# Shaping a minibinder against peptide deformylase

The target was bacterial peptide deformylase.

Target sequence: MALLPIVIYPDPRLEQVSEPVTDINDEIRTLVADMVETLYASDGVGLAAVQIGALKRIFVLDPTFAGGTKTDPALVFINPEIVFTEGKIKEEEGCLSLPGVFIPVERFAKSRVRATNLAGETFELEGTGLLSRAFQHELDHLDGNLTIMKIGGIRRRLALRKLRTPEEEE

Starting binder sequence: SRAERLFREYVEMARRMSDPEFNAVLRRSVSEAEGMMSLVSRIVEESDDPEARRVARRVRNFSRM

Predicted structure:
Amino acid sequence: MALLPIVIYPDPRLEQVSEPVTDINDEIRTLVADMVETLYASDGVGLAAVQIGALKRIFVLDPTFAGGTKTDPALVFINPEIVFTEGKIKEEEGCLSLPGVFIPVERFAKSRVRATNLAGETFELEGTGLLSRAFQHELDHLDGNLTIMKIGGIRRRLALRKLRTPEEEE
Amino acid sequence: SRAERLFREYVEMARRMSDPEFNAVLRRSVSEAEGMMSLVSRIVEESDDPEARRVARRVRNFSRM
Repeated sequence: MALLPIVIYPDPRLEQVSEPVTDINDEIRTLVADMVETLYASDGVGLAAVQIGALKRIFVLDPTFAGGTKTDPALVFINPEIVFTEGKIKEEEGCLSLPGVFIPVERFAKSRVRATNLAGETFELEGTGLLSRAFQHELDHLDGNLTIMKIGGIRRRLALRKLRTPEEEE
Repeated sequence: SRAERLFREYVEMARRMSDPEFNAVLRRSVSEAEGMMSLVSRIVEESDDPEARRVARRVRNFSRM
């Protein structure tokens, strides 16, 4: 496992569409292990593969935000899709690729994701609140969409002035 | 509100816990109160209490994705 640098806006990879995984092989297992190590080092909720430079349709979540414990394996979502949504919630969102930037975003209050795990098994997970927002946020990353794209003009420019390196954010 | 009560508990816990212990509490609980992210952002931007601001930044950082 390796700690990899997080890709920071405006790196163009963040705006590209990630490609489906067609073979869960050792390369994919290594990528996921690197994603999990990077996620835990960042103390974030979740991480998409593009945020460490890989344009694969994979995201991972810290299991403690989904009702697990810190000894549980990270949740791995390969080729995810949202299959159910309900309600609305609006909260500020941070992004590991936009350090120091927090933007109010409207999301579905409940959502259910369908994905494949590292064993190649299809599963569904439903969430509300932060978990539901995390599903939607991470899927946006896989589609090349960032929170700052939801605001424009002067508001986007002012938000981006808060952008920090990891050192400055402390 | 529930977010305000939980945040006050976080300040109390941050005083008496080591950083790893407090982070574990945050991971288990930050999703429990609607409005927490708006609250902590407001505290970071507007509060003149340095301890509250420091705790609010930690809470906000645990919600990053």

All structures and effects described here came from computational prediction, and real binding may differ.

## The binder's tail and helix 2

We began with M36F+F62A+M65I. Binder M36 grazed target E91, F62 rested on target D43, and the terminal M65 nestled among target V45, E93, A134 and H137. The variant was predicted to destabilize the complex, so the starting design remained the incumbent, our best so far. I65 still packed, but lost backbone hydrogen bonds to target Q51, L96 and H137. Perhaps branched isoleucine seated the tail less well than flexible methionine.

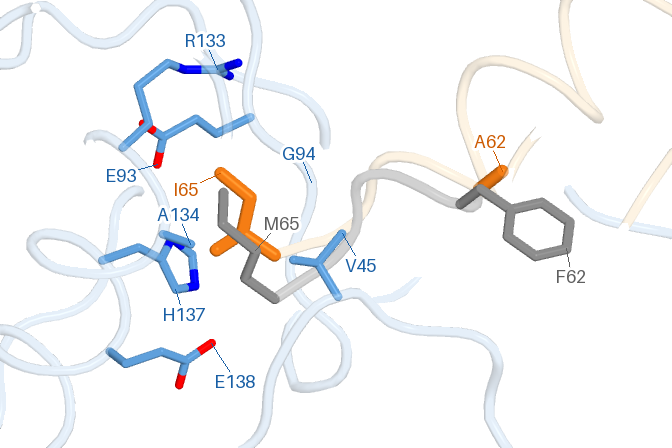
M65I and F62A near target V45, E93 and H137, with old side chains gray, new ones orange and target residues blue. Dashes in these pictures mark polar contacts in a single prediction; only those that persist from model to model count as bonds in the text.

Next came R27N+S31F+F62E. Binder R27 formed salt bridges with target D43 and D62, S31 had no steady partner, and F62 lay against target D43. With these replacements, binding would probably be untouched, and the incumbent stayed. The bridges vanished and E62 faced the like charge of target D43, but F31 packed on target F65 and L130, possibly compensating.

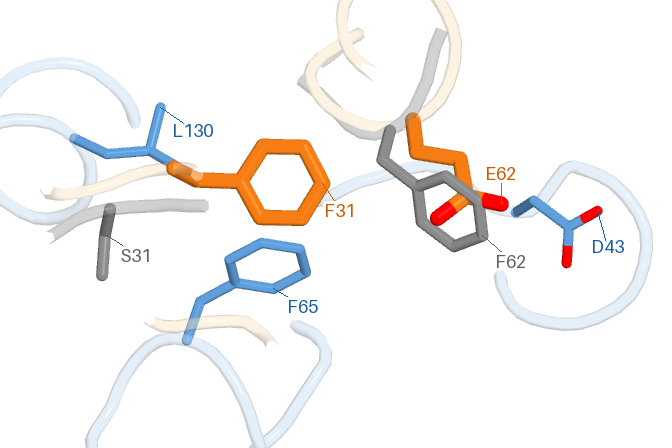
F62E and S31F with target D43, F65 and L130.

S31T+S41A replaced the unengaged S31 along with S41, which hydrogen-bonded to target E92. Predicted binding stayed flat, and neither replacement was kept. T31 reached target L130 while A41 gave up the hydrogen bond, plausibly an even trade.

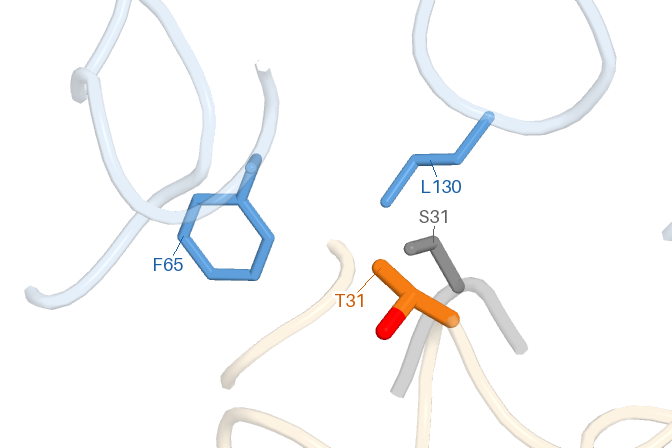
S31T beside target F65 and L130.

## Helix 4 and the loops

In E45Q+R60E+N61D, binder E45 had been paired with target K162, R60 had leaned on target F102, and N61 had brushed target D43 and F102. The modelled complex was greatly destabilized, and we kept the incumbent. No reliable pose emerged. New carboxylates may have been repelled by this acidic region of the target, although the removed salt bridge could also have mattered.

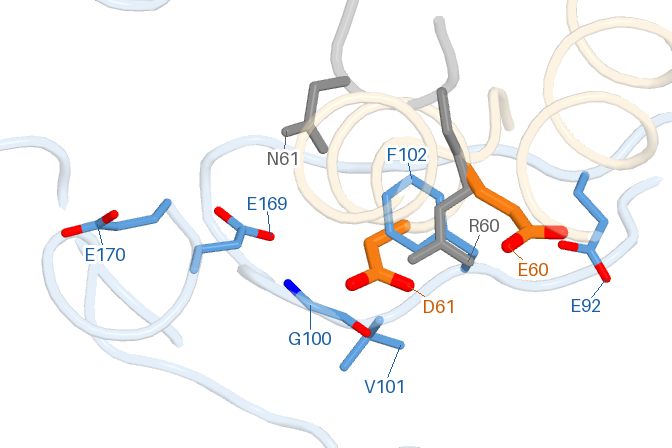
N61D and R60E, laid onto the earlier design's pose, near target E92, F102, E169 and E170.

R60M+R64T changed a pair of arginines that touched target F102. Binder R64 also packed on target G94 and L96 and hydrogen-bonded to the backbones of target S42 and V45. Binding would probably be compromised, so the variant was dropped. M60 preserved its packing, whereas T64 lost target S42 and F102, suggesting that threonine was too short.

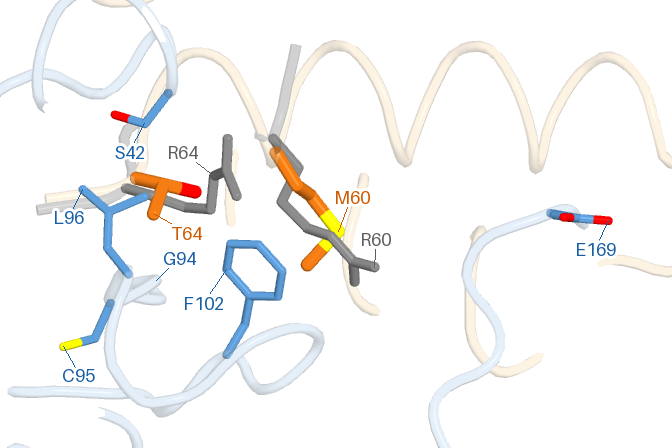
R64T and R60M with target S42, G94, L96 and F102.

Then came E34L+M65T. Binder E34 only skimmed target E91, while M65 filled the pocket around target V45 and H137. Expected binding fell steeply, and the incumbent held. The model could not place this variant with confidence. A small polar threonine may have left the pocket underfilled, though E34L was not tested separately.

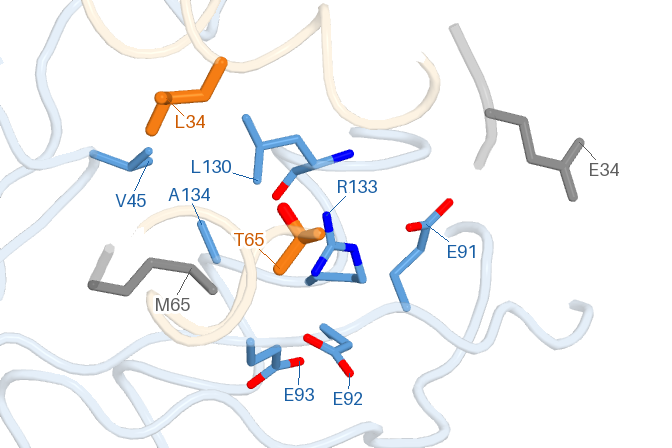
M65T and E34L, laid onto the earlier design's pose, near target V45, E91, E93 and A134.

R60E+F62W altered the binder's contacts with target F102 and D43, respectively. The prediction was a severely destabilized complex, and the pair was discarded. As with the previous variant carrying R60E, the pose was uncertain. That recurrence pointed toward an unwelcome negative charge, without clearing the bulky tryptophan.

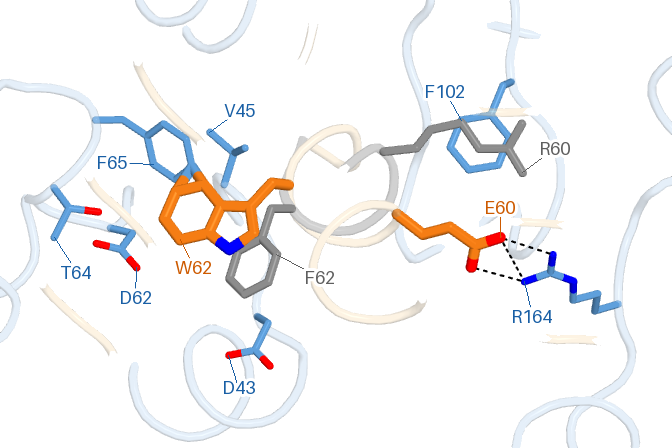
F62W and R60E near target D43, F65 and F102.

F62A+R64G trimmed away the ring that lay on target D43 and the arginine that reached target S42, L96 and F102. Binding would probably be badly compromised, leaving the incumbent in place. No dependable binding mode remained. Glycine both removes packing and loosens a backbone, which may have unsettled the tail.

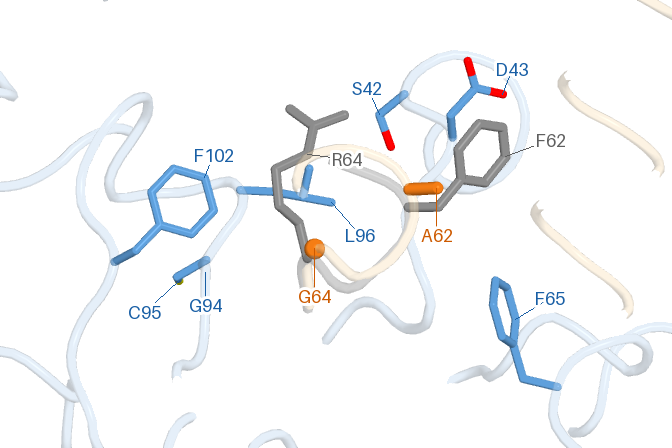
R64G and F62A near target S42, D43, L96 and F102.

We then had G35R+R60K+M65L. The backbone of binder G35 hydrogen-bonded to target E91, R60 touched target F102, and M65 occupied its pocket. Predicted binding went sharply down, and nothing was carried forward. Without a trustworthy pose, the cause stayed open: the loop may have needed glycine's freedom, or the pocket an unbranched side chain.

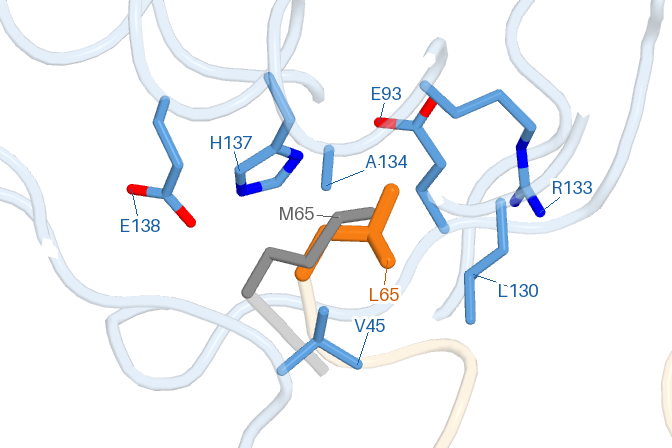
M65L among target V45, E93, A134 and H137.

N61Y+F62I replaced neighbours at target D43, which N61 touched lightly and F62 packed against. This pair was predicted to stabilize the complex and became the incumbent. Y61 took over the packing on target D43, and I62 met target F65. Binder R27 and M65 also gained packing, on target T64 and L130, respectively. Moving the aromatic ring along by one position may have improved the fit, but neither replacement was tested alone.

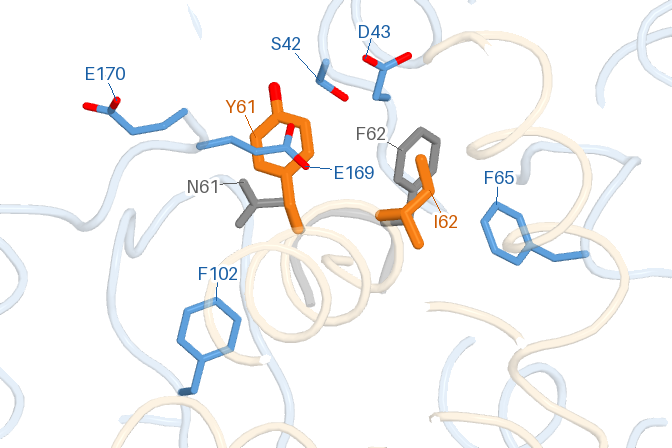
F62I and N61Y with target D43, F65, E169 and E170.

## Helices 2 and 3

A24E+S31N involved lightly engaged binder positions: A24 had no lasting contact, and S31 just reached target L130. Binding would probably be improved, and both replacements were carried forward. E24 merely brushed target T64 and K70, but N31 hydrogen-bonded to the backbone of target T128 and L130 and packed on target G129 and L130. Its amide seemed the likelier contributor, supplying polar contacts that neither phenylalanine nor threonine had made there.

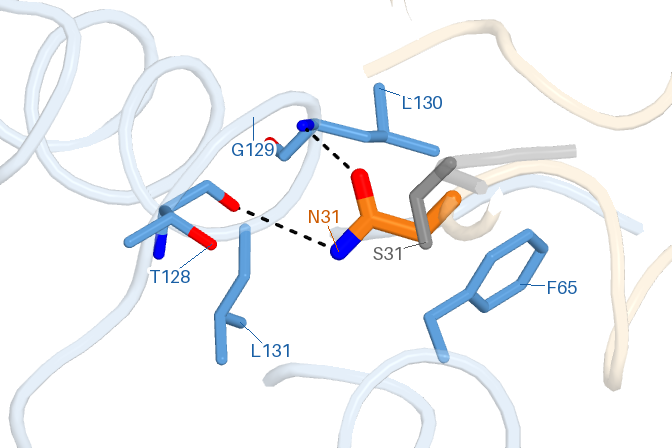
S31N with target T128, G129 and L130.

In N23K+S41H+R58K, binder N23 and R58 had lacked steady partners, and S41 had by now been packing on target E92. Expected binding went up, making this the new incumbent. K23 formed a salt bridge with target D43, H41 both packed on and hydrogen-bonded to target E92, and K58 stayed unengaged. Binder R64 also gained a bridge to target E169. Matching these acids with positive charges and hydrogen-bond donors plausibly explained the gain.

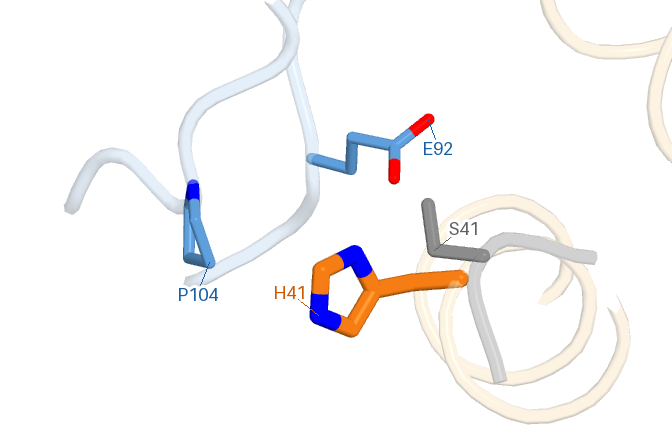
S41H beside target E92 and P104.

A14G+V30I combined A14, which made no steady target contact, with V30, which sat on target F65. The modelled stability of the complex was essentially unchanged, so the incumbent stayed. I30 extended to target L130, but that packing apparently added little, or was offset by a helix-loosening glycine.

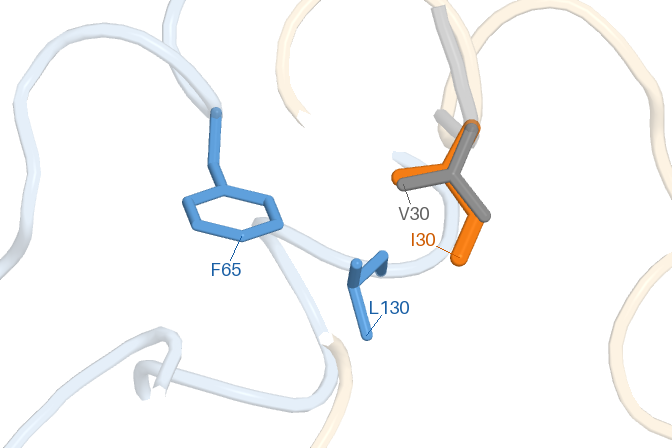
V30I with target F65 and L130.

K23R+R27Q came next. Both original residues formed salt bridges with target D43, and R27 also engaged target D62 and F65. Binding would probably be severely compromised, and the variant was set aside. It had no convincing pose. Neutralizing binder position 27 might have contributed, yet R27N had been tolerated in an earlier combination, so the lost bridges were an incomplete explanation.

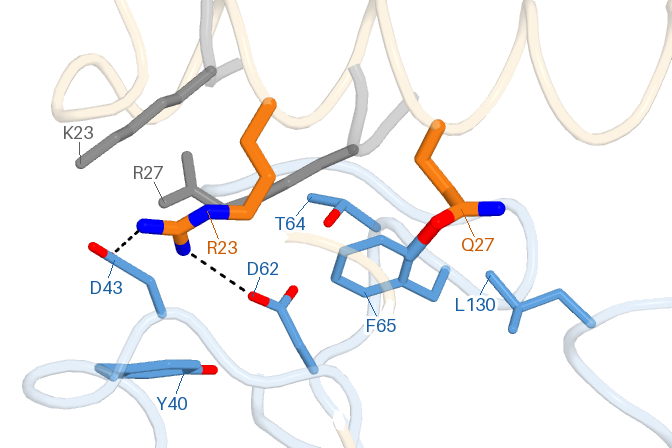
R27Q and K23R near target D43, D62 and F65.

R27K+R60M revisited R27, with its bridges to target D43 and D62, and R60, which now bridged to target E92 besides touching target F102. Predicted binding held level, and the incumbent was retained. K27 preserved the bridges, suggesting that either basic residue could serve. M60 kept only the packing, and new contacts elsewhere, such as binder E34 on target I89, may have made up the difference.

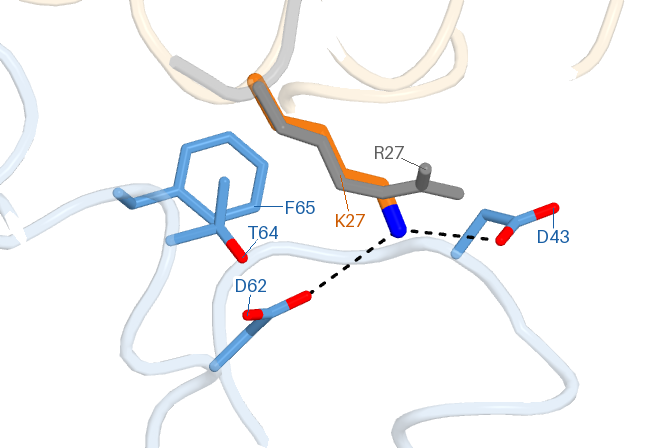
R27K with target D43, D62, T64 and F65.

## The tail and its surroundings

In E34P+R64N, binder E34 had grazed target I89 and E91, while R64 had held target S42, V45, G94, L96 and E169. The replacements destabilized the predicted complex and were not kept. N64 found the backbone of target C95 but lost target S42 and E169, and binder M65 lost its backbone bond to target L96. As with threonine, insufficient reach and missing charge were likely factors, though the proline could have contributed.

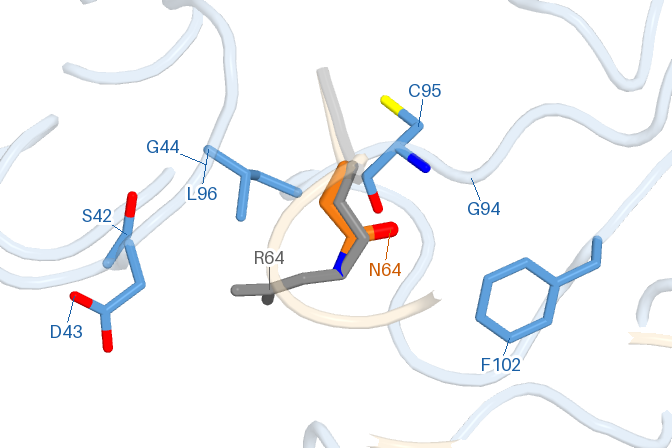
R64N near target S42, G94, C95 and L96.

N31I+S63I replaced N31, bonded to the backbone of target T128 and L130, and S63, in slight contact with target V45 and L130. Binding would probably be greatly weakened, so the incumbent stood. I31 packed on target F65 without those hydrogen bonds, I63 pressed on target L130, and binder R27 and V30 lost target F65. Since phenylalanine and threonine had been tolerated at binder position 31, crowding by the isoleucines may have compounded the loss of the amide.

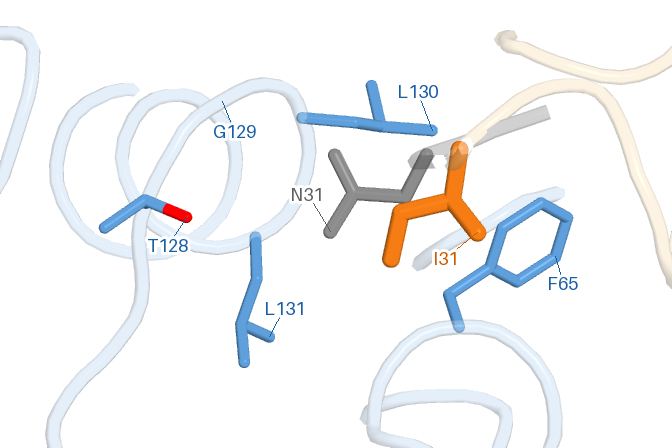
N31I near target F65, T128 and L130.

K23E+M65I changed the lysine paired with target D43 and the methionine in the pocket. Expected binding went down, and the incumbent remained. E23 put a negative charge beside target D43, and I65 again lacked the backbone bond to target L96. The bridges from binder R60 and R64 also disappeared. Repulsion and a poorly seated tail probably shared responsibility.

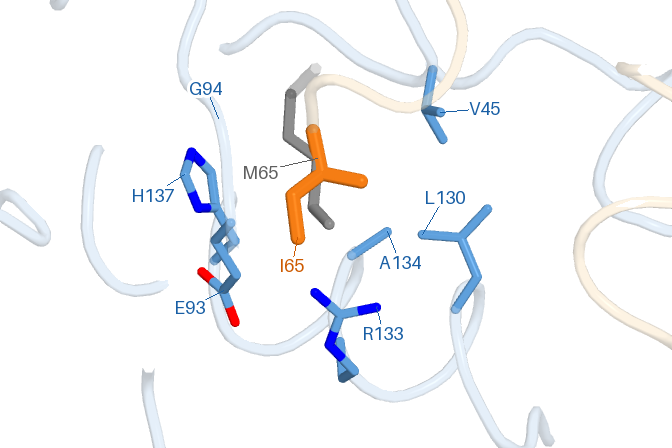
M65I among target V45, E93, G94 and H137.

## What the target asks of a binder

The best design carried N23K+A24E+S31N+S41H+R58K+N61Y+F62I. It had a confidently modelled interface and was predicted to bind far better than the start.

Final binder sequence: SRAERLFREYVEMARRMSDPEFKEVLRRSVNEAEGMMSLVHRIVEESDDPEARRVARKVRYISRM

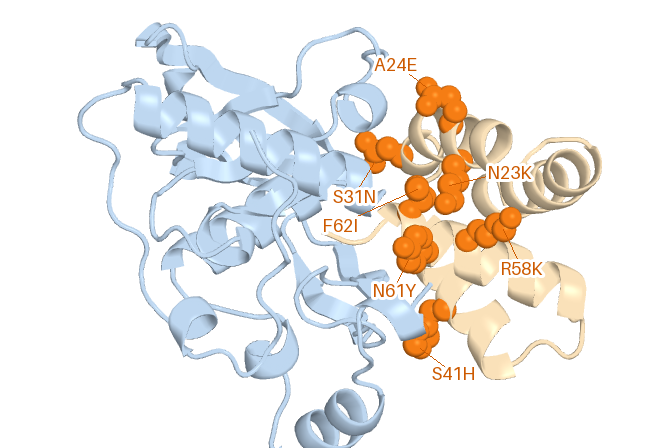
The final complex, with the target pale blue, the binder pale orange and side chains that differ from the start as orange spheres.

The predictions favored a tail with long side chains: M65 in the pocket lined by target V45, E93, A134 and H137, and R64 reaching target S42 and E169. Every variant that replaced either fared worse, although always alongside other replacements.

Around that anchor, they favored basic residues at binder positions 23 and 27 facing target D43 and D62, a hydrophobic residue at 30 on target F65, and an amide at 31 for the backbone of target T128 and L130. Binder G35, M37 and S38 held target E91 through backbone hydrogen bonds, while H41 and R60 engaged target E92. Aromatic Y61, finally resting on target E169 and E170, worked together with aliphatic I62.

The predictions argued against acids at binder positions 23, 60 and 61, shorter or branched side chains at 64 and 65, and trading the hydrogen bonds of N31 for hydrophobic bulk.